Scientist: What surface does this 69-residue minibinder cover on its target, a PTS EIIA type-2 domain-containing protein from unclassified Spirochaetota?

Target: MLLHFKLNSYTIKGRKIVLTAMFIEGAFTMDIVTLLRRGGVWYNIPGKTSADFISTLVATIKLSAGIDRDDLAQASARREASSSTAMGRALAFPHPGNPMAKSADDAIVALAYPRFPVDWKAPDGAPVKAVFMIVSASRPDHLATLSILAKLCGDDAFYAALLRQAPLEELVGIIGKATV

Starting binder: QEVDVSELVEDIKERMEEKGPAGVLVEIYDEETDEFLGDVFLPAFLTLEEMERIVENELEAVEEAEAAQ

The predicted pose of the binder on its target:
């Protein structure tokens, strides 16, 4: 279950900034494993830049009828052009700017390992080696999915497995252990 | 309260270390109209420099989107 707490509000450059801490209470849900099984793990995906990689990945992954492929490609490209979805540590989390799965049953997380590390304009300047494309049915679901992935990517065993380009069943095994 | 990005991300990092969240959601609103302008999620595994760069980039993206209206 995703718990959240509002922390503070601030003003920066004439903007009001509201902070919310996101916690995962209890064991990891089967939702992240289900999302990864739907989205799959994809290897040897080409692309020199984030734009090229995202275009290729959306064209490649398996999508349910509840996700329009052309709309997803366009929305994901627009979102990435606005600001980089790289989060450092060679990780990127591309996604459309608005929820595009028609229901929770259509939501996916596709994990892609690039053919070569990809220039994603990451905050640490490092190229990306693992890409989690997230397609969610709602903004709360998106935040929950991203929070679970962030927790997993902070786990040493899971992160090391990503750098080795581990297959889905190895990652699922690690997820089962990390939820405790 | 009025702060700069460095002060913001230091507060975020301290709270992550104290409580152990998965990350922090940063929501951006127009100060006068309360219009939602955008947000960004900061995973707990980020360094301060990475958080600062991400928040700065998102603030720039909000400004560019408003200029394009």
């Amino acid at each position: 279950m995703l718990l959240h707490f509002k922390l503070n509000s601030y003003t920066i450059k004439g903007r009001k900034i509201v902070l919310t801490a996101m916690f995962i209470e209890g064991a990891f849900t089967m939702d992240i494993v289900t999302l990864l099984r739907r989205g799959g793990v994809w290897y040897n995906i080409p692309g020199k830049t984030s734009a090229d990689f995202i275009s290729t990945l959306v064209a490649t992954i398996k999508l349910s009828a509840g996700i329009d492929r052309d709309d997803l490609a366009q929305a994901s490209a627009r979102r990435e052009a606005s600001s980089s979805t790289a989060m450092g540590r060679a990780l990127a989390f591309p996604h459309p700017g608005n929820p595009m799965a028609k229901s929770a049953d259509d939501a996916i997380v596709a994990l892609a390992y690039p053919r070569f590390p990809v220039d994603w304009k990451a905050p640490d300047g490092a190229p990306v080696k693992a890409v989690f494309m997230i397609v969610s049915a709602s903004r709360p679901d998106h935040l929950a999915t991203l929070s679970i992935l962030a927790k997993l990517c902070g786990d040493d065993a899971f992160y090391a497995a990503l750098l080795r380009q581990a297959p889905l069943e190895e990652l699922v095994g690690i997820i089962g252990k990390a939820t405790v | 309260q009025e702060v700069d990005v460095s002060e913001l991300v230091e507060d975020i990092k301290e709270r992550m270390e104290e409580k152990g969240p998965a990350g922090v959601l940063v929501e951006i609103y127009d100060e006068e109209t309360d219009e939602f302008l955008g947000d960004v999620f900061l995973p707990a595994f980020l360094t301060l420099e990475e958080m600062e760069r991400i928040v700065e980039n998102e603030l720039e993206a909000v400004e560019e989107a408003e200029a394009a209206q």

Colleague: It pairs with the target strand running from K16 to M22 and reaches across to a helix bearing L143 and A150 and loops bearing M87 and P123. All structures and binding outcomes here are computed, not measured.

Scientist: The first round substitutes F45W in a binder loop, where phenylalanine lies against target M87, R89, L91, A150, C153 and G154. Is it predicted to at least match the start?

Colleague: Yes, it surpasses it and becomes the baseline. Tryptophan reaches target F93 and hydrogen-bonds to the M87 backbone, so its larger ring and polar NH probably suit this pocket.

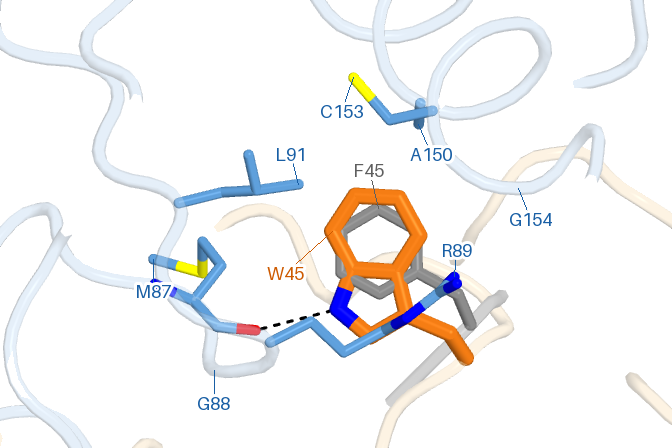
F45W near target M87, L91 and A150, with the old side chain gray, the new one orange and target residues blue. These views use one predicted model apiece and draw its polar contacts as dashes; the text goes by what most predictions agree on, which may be fewer bonds.

Scientist: Binder E50, in the second helix, touches target P123 and the like-charged D124. Would E50L hold more firmly?

Colleague: No, about as firmly in the prediction, so the baseline stays. Leucine keeps both contacts without the charge, suggesting that repulsion costs little here.

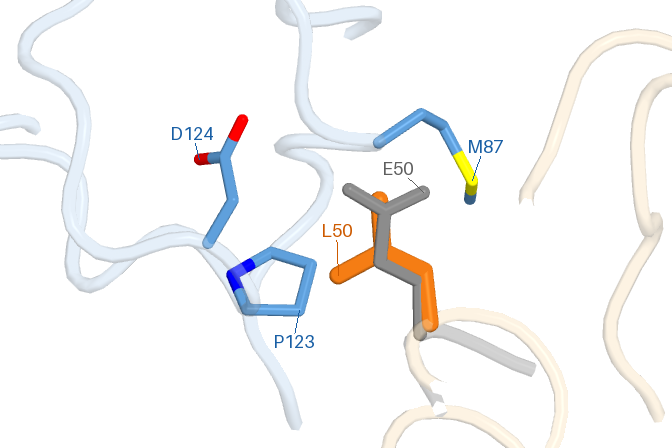
E50L beside target P123 and D124.

Scientist: Binder V24, in the first strand, rests on target L19, while A61 in the second helix grazes target S82. Does V24L+A61W enhance binding?

Colleague: No, predicted binding falls sharply. Leucine trades target L19 for A21, and tryptophan leans on S82. Either larger side chain might fit poorly.

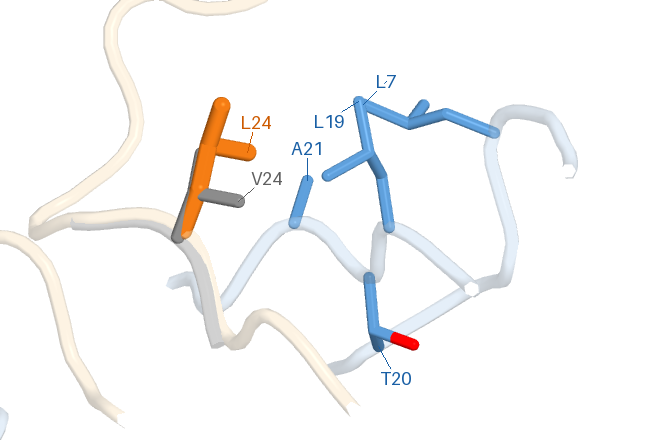
V24L near target L19 and A21.

Scientist: Binder W45 occupies the pocket by target M87, L91 and F93. Does W45Y measure up to the baseline?

Colleague: Yes, it is predicted to match it, though we keep tryptophan. Tyrosine loses target L91 and F93 but still bonds to the M87 backbone, so an aromatic hydrogen-bond donor may be what matters.

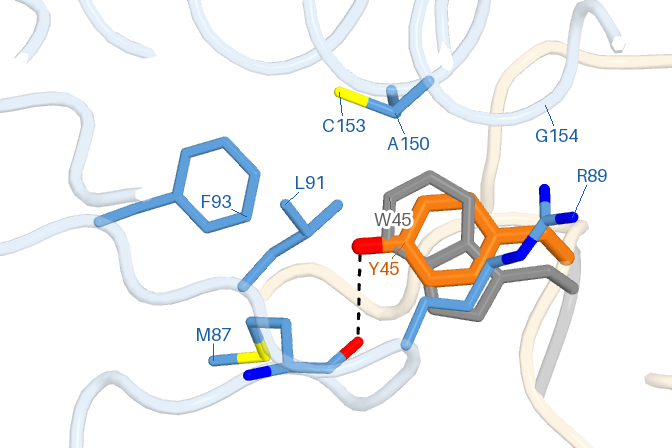
W45Y among target M87, R89 and A150.

Scientist: Binder loop residue F36 skims target R139, and E66 in the second helix forms a salt bridge with target R15. Would F36Y+E66V grip more firmly?

Colleague: Yes, more firmly as modelled, and both carry forward. The salt bridge goes, and each new residue only brushes its arginine. The contacts don't explain the gain, and neither substitution can take sole credit.

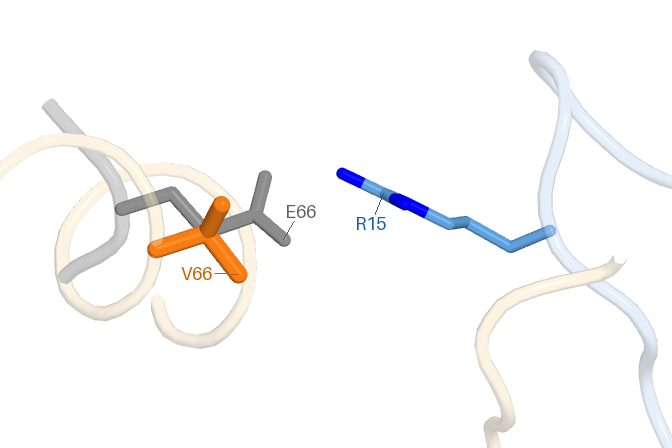
E66V near target R15.

Scientist: Binder L25, in the first strand, bonds to the target T20 backbone and nestles against M22 and L143. Does L25D improve binding?

Colleague: No, it reduces predicted binding. Aspartate keeps the backbone bond and target L143 but loses M22. A charge probably suits this greasy patch poorly.

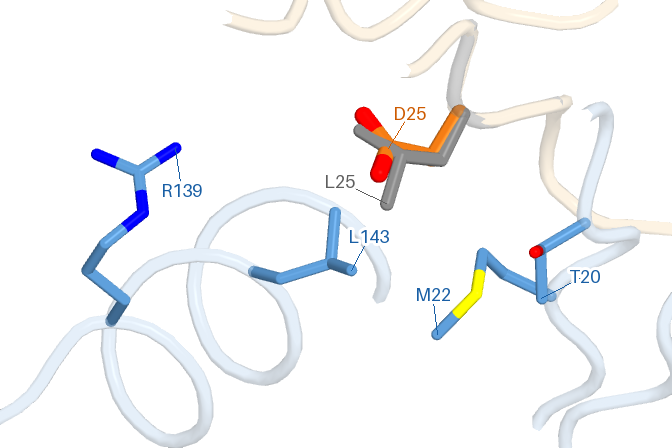
L25D near target T20, M22 and L143.

Scientist: Further along, binder Y29 pairs with the target K16 backbone and covers K16 and V18. Is Y29E at least as good as the baseline?

Colleague: No, it falls short in the prediction. Glutamate's backbone bonds to target V18 instead, and the side-chain packing disappears. The ring apparently offers more than a charge near that lysine.

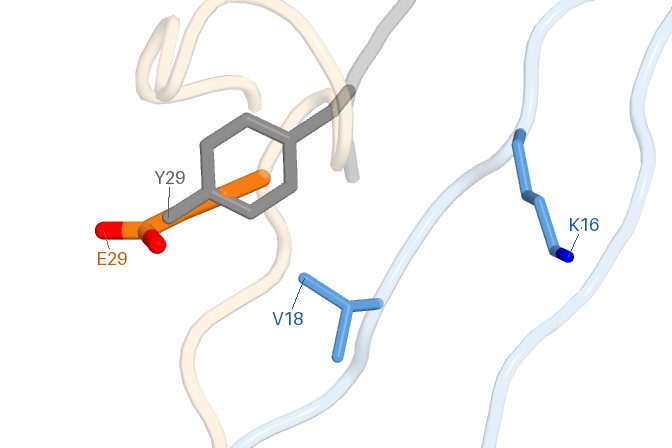
Y29E beside target K16 and V18.

Scientist: Back to binder W45, with its bond to target M87 and its pocket contacts. Would W45L give a tighter hold?

Colleague: No, the predicted hold is far weaker. The binder cannot be placed reliably, so new contacts are unknown. Leucine is probably too small, and lacks both ring and donor.

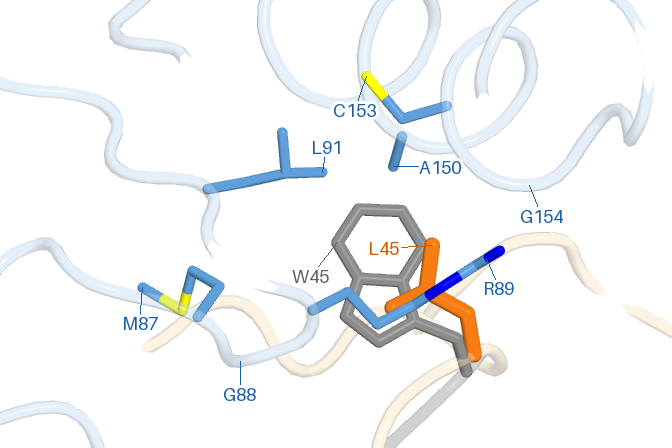
W45L laid onto the earlier design's pose, near target M87, L91 and A150.

Scientist: Next door, binder L46 only grazes target M87. Does L46E strengthen binding?

Colleague: No, computed binding drops steeply. Glutamate also grazes M87, but the binder shifts and its N-terminus loses its backbone bonds to target T11. Leucine might support the binder's own loop; the local contacts don't say.

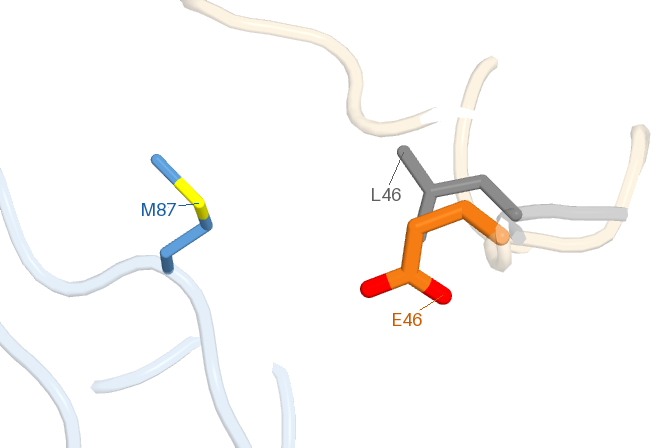
L46E near target M87, with the old binder laid onto the new pose.

Scientist: Binder L25 sits against target M22 and L143, while loop residue E31 skims target T11, G14 and K16. Does L25F+E31I clear the baseline's bar?

Colleague: No, it is predicted to fall far short. Phenylalanine adds target L146 and isoleucine meets K16 and V18, but the backbone pairing moves: F25 bonds to target M22, displacing binder A22 and G23. That slip may be the cost, though either substitution could cause it.

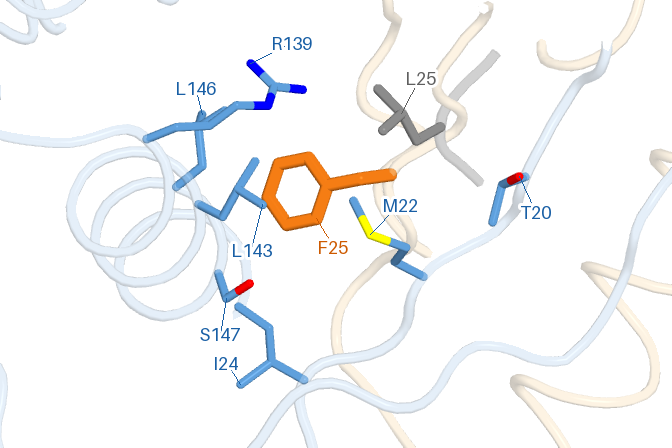
L25F near target M22, L143 and L146.

Scientist: Binder D11, in the first helix, hydrogen-bonds to target N8 and Y10. Would D11W hold on better?

Colleague: No, less firmly in the model. Tryptophan finds no lasting contact, so it probably gives up those bonds for nothing.

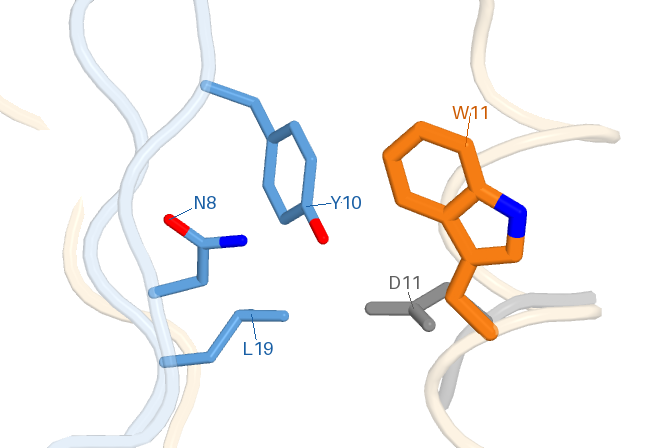
D11W near target N8 and Y10.

Scientist: Binder E58, in the second helix, hydrogen-bonds to target S83. Does E58Y enhance binding?

Colleague: No, predicted binding weakens. Tyrosine rests against S83 without the bond, and the binder shifts, unpairing from target T11. Glutamate may help set its position.

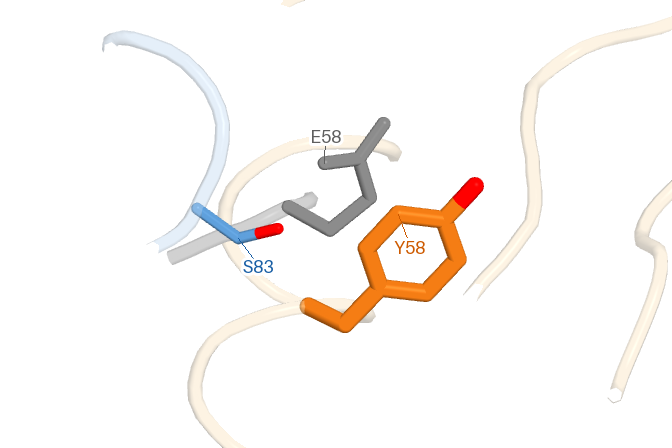
E58Y beside target S83.

Scientist: Binder D39, in the second strand, forms a salt bridge with target R139, and L59 in the second helix brushes target I12 and I17. Does D39Q+L59E equal the baseline?

Colleague: No, it lies far below in the prediction. Glutamine loses the bridge, and glutamate brings charge near target I12. Either could be responsible.

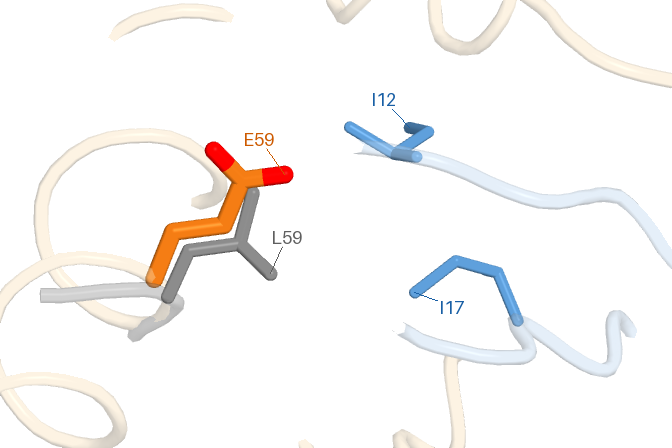
L59E near target I12 and I17.

Scientist: Take binder E58, bonded to target S83, together with L59, near those isoleucines. Would E58D+L59D bind more firmly?

Colleague: No, far less firmly as computed. The shorter D58 loses the bond. D59 forms a salt bridge with target R15, but binder D30 loses its own. Both pairs that put an acid at 59 fare badly, hinting at a nonpolar preference without isolating it.

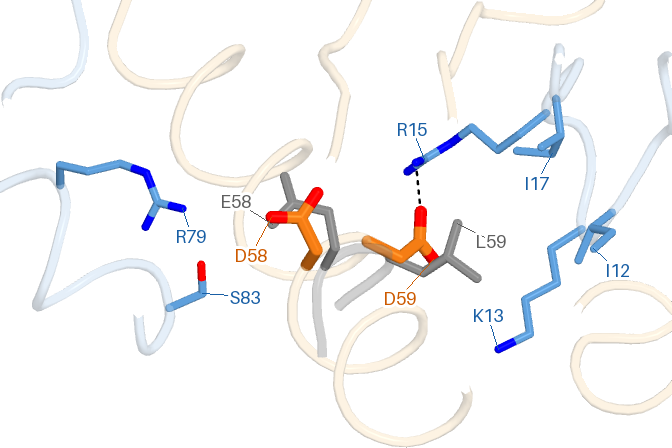
E58D+L59D near target S83, R15, I12 and I17.

Scientist: Binder K19, in the first helix, lies against target F23. Does K19Y improve binding?

Colleague: Yes, it enhances predicted binding and joins the baseline. Tyrosine keeps F23 and adds target F5 and L7, probably covering this hydrophobic cluster better than a flexible, charged lysine.

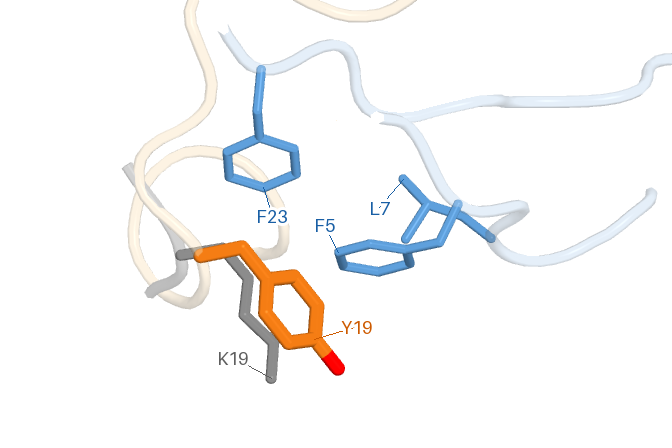
K19Y among target F5, L7 and F23.

Scientist: Binder L25 still bonds to target T20 and touches M22 and L143. Does L25F alone keep up with the new baseline?

Colleague: No, the prediction puts it far behind. The ring reaches target L146, but the T20 backbone bond is lost. Extra bulk probably disturbs the strand pairing, even without E31I.

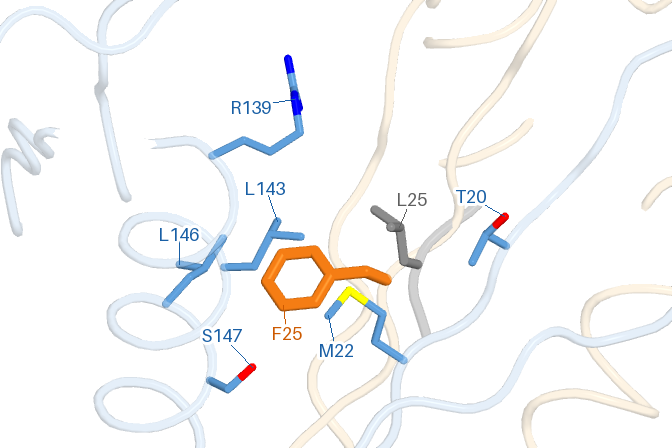
L25F near target T20, M22, L143 and L146.

Scientist: Binder Q1 pairs with the target T11 backbone, and L37 in the second strand leans on target R15. Would Q1I+L37F hold more tightly?

Colleague: No, less tightly in the model. Isoleucine has no stable contact, phenylalanine moves to target I17, and the binder shifts, with its V3 also leaving T11. Losing that anchor may matter, but the two substitutions can't be separated.

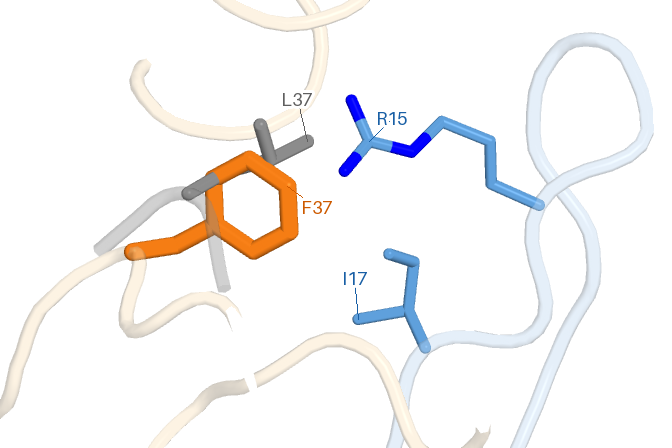
L37F near target R15 and I17.

Scientist: Which design comes out best overall?

Colleague: The one carrying K19Y+F36Y+F45W+E66V, predicted to bind far better than the start, with a confidently modelled interface.

Final binder: QEVDVSELVEDIKERMEEYGPAGVLVEIYDEETDEYLGDVFLPAWLTLEEMERIVENELEAVEEAVAAQ

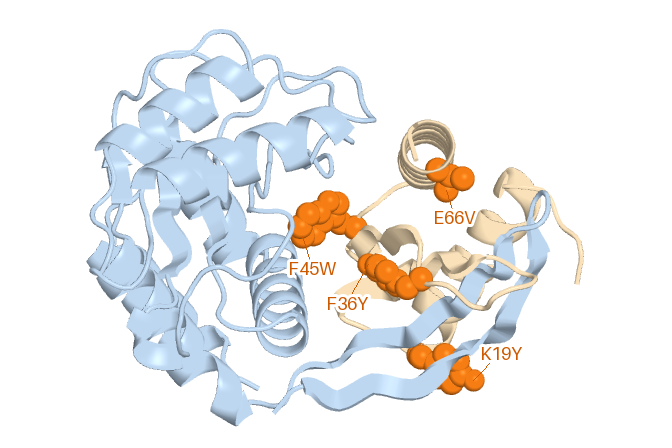
The final complex, with the target pale blue, the binder pale orange and side chains differing from the start as orange spheres.

Scientist: So what does this target want from a binder?

Colleague: The predictions favor backbone pairing along target K16 to M22, with a medium-sized hydrophobic residue at binder position 25 and a ring at 29. They favor tryptophan or tyrosine at 45, bonding to target M87, and tyrosine at 19 over target F5, L7 and F23. Binder D11 and E58 are worth keeping for their hydrogen bonds, as is leucine at 46. Evidence for keeping binder V24, D39 and L59, and for adopting Y36 and V66, comes only from paired substitutions.

The predictions disfavor leucine at binder position 45, phenylalanine at 25, acids at 25, 29 or 46, and large rings at 11 or 58. Added side-chain contact seems not to pay when it costs backbone pairing.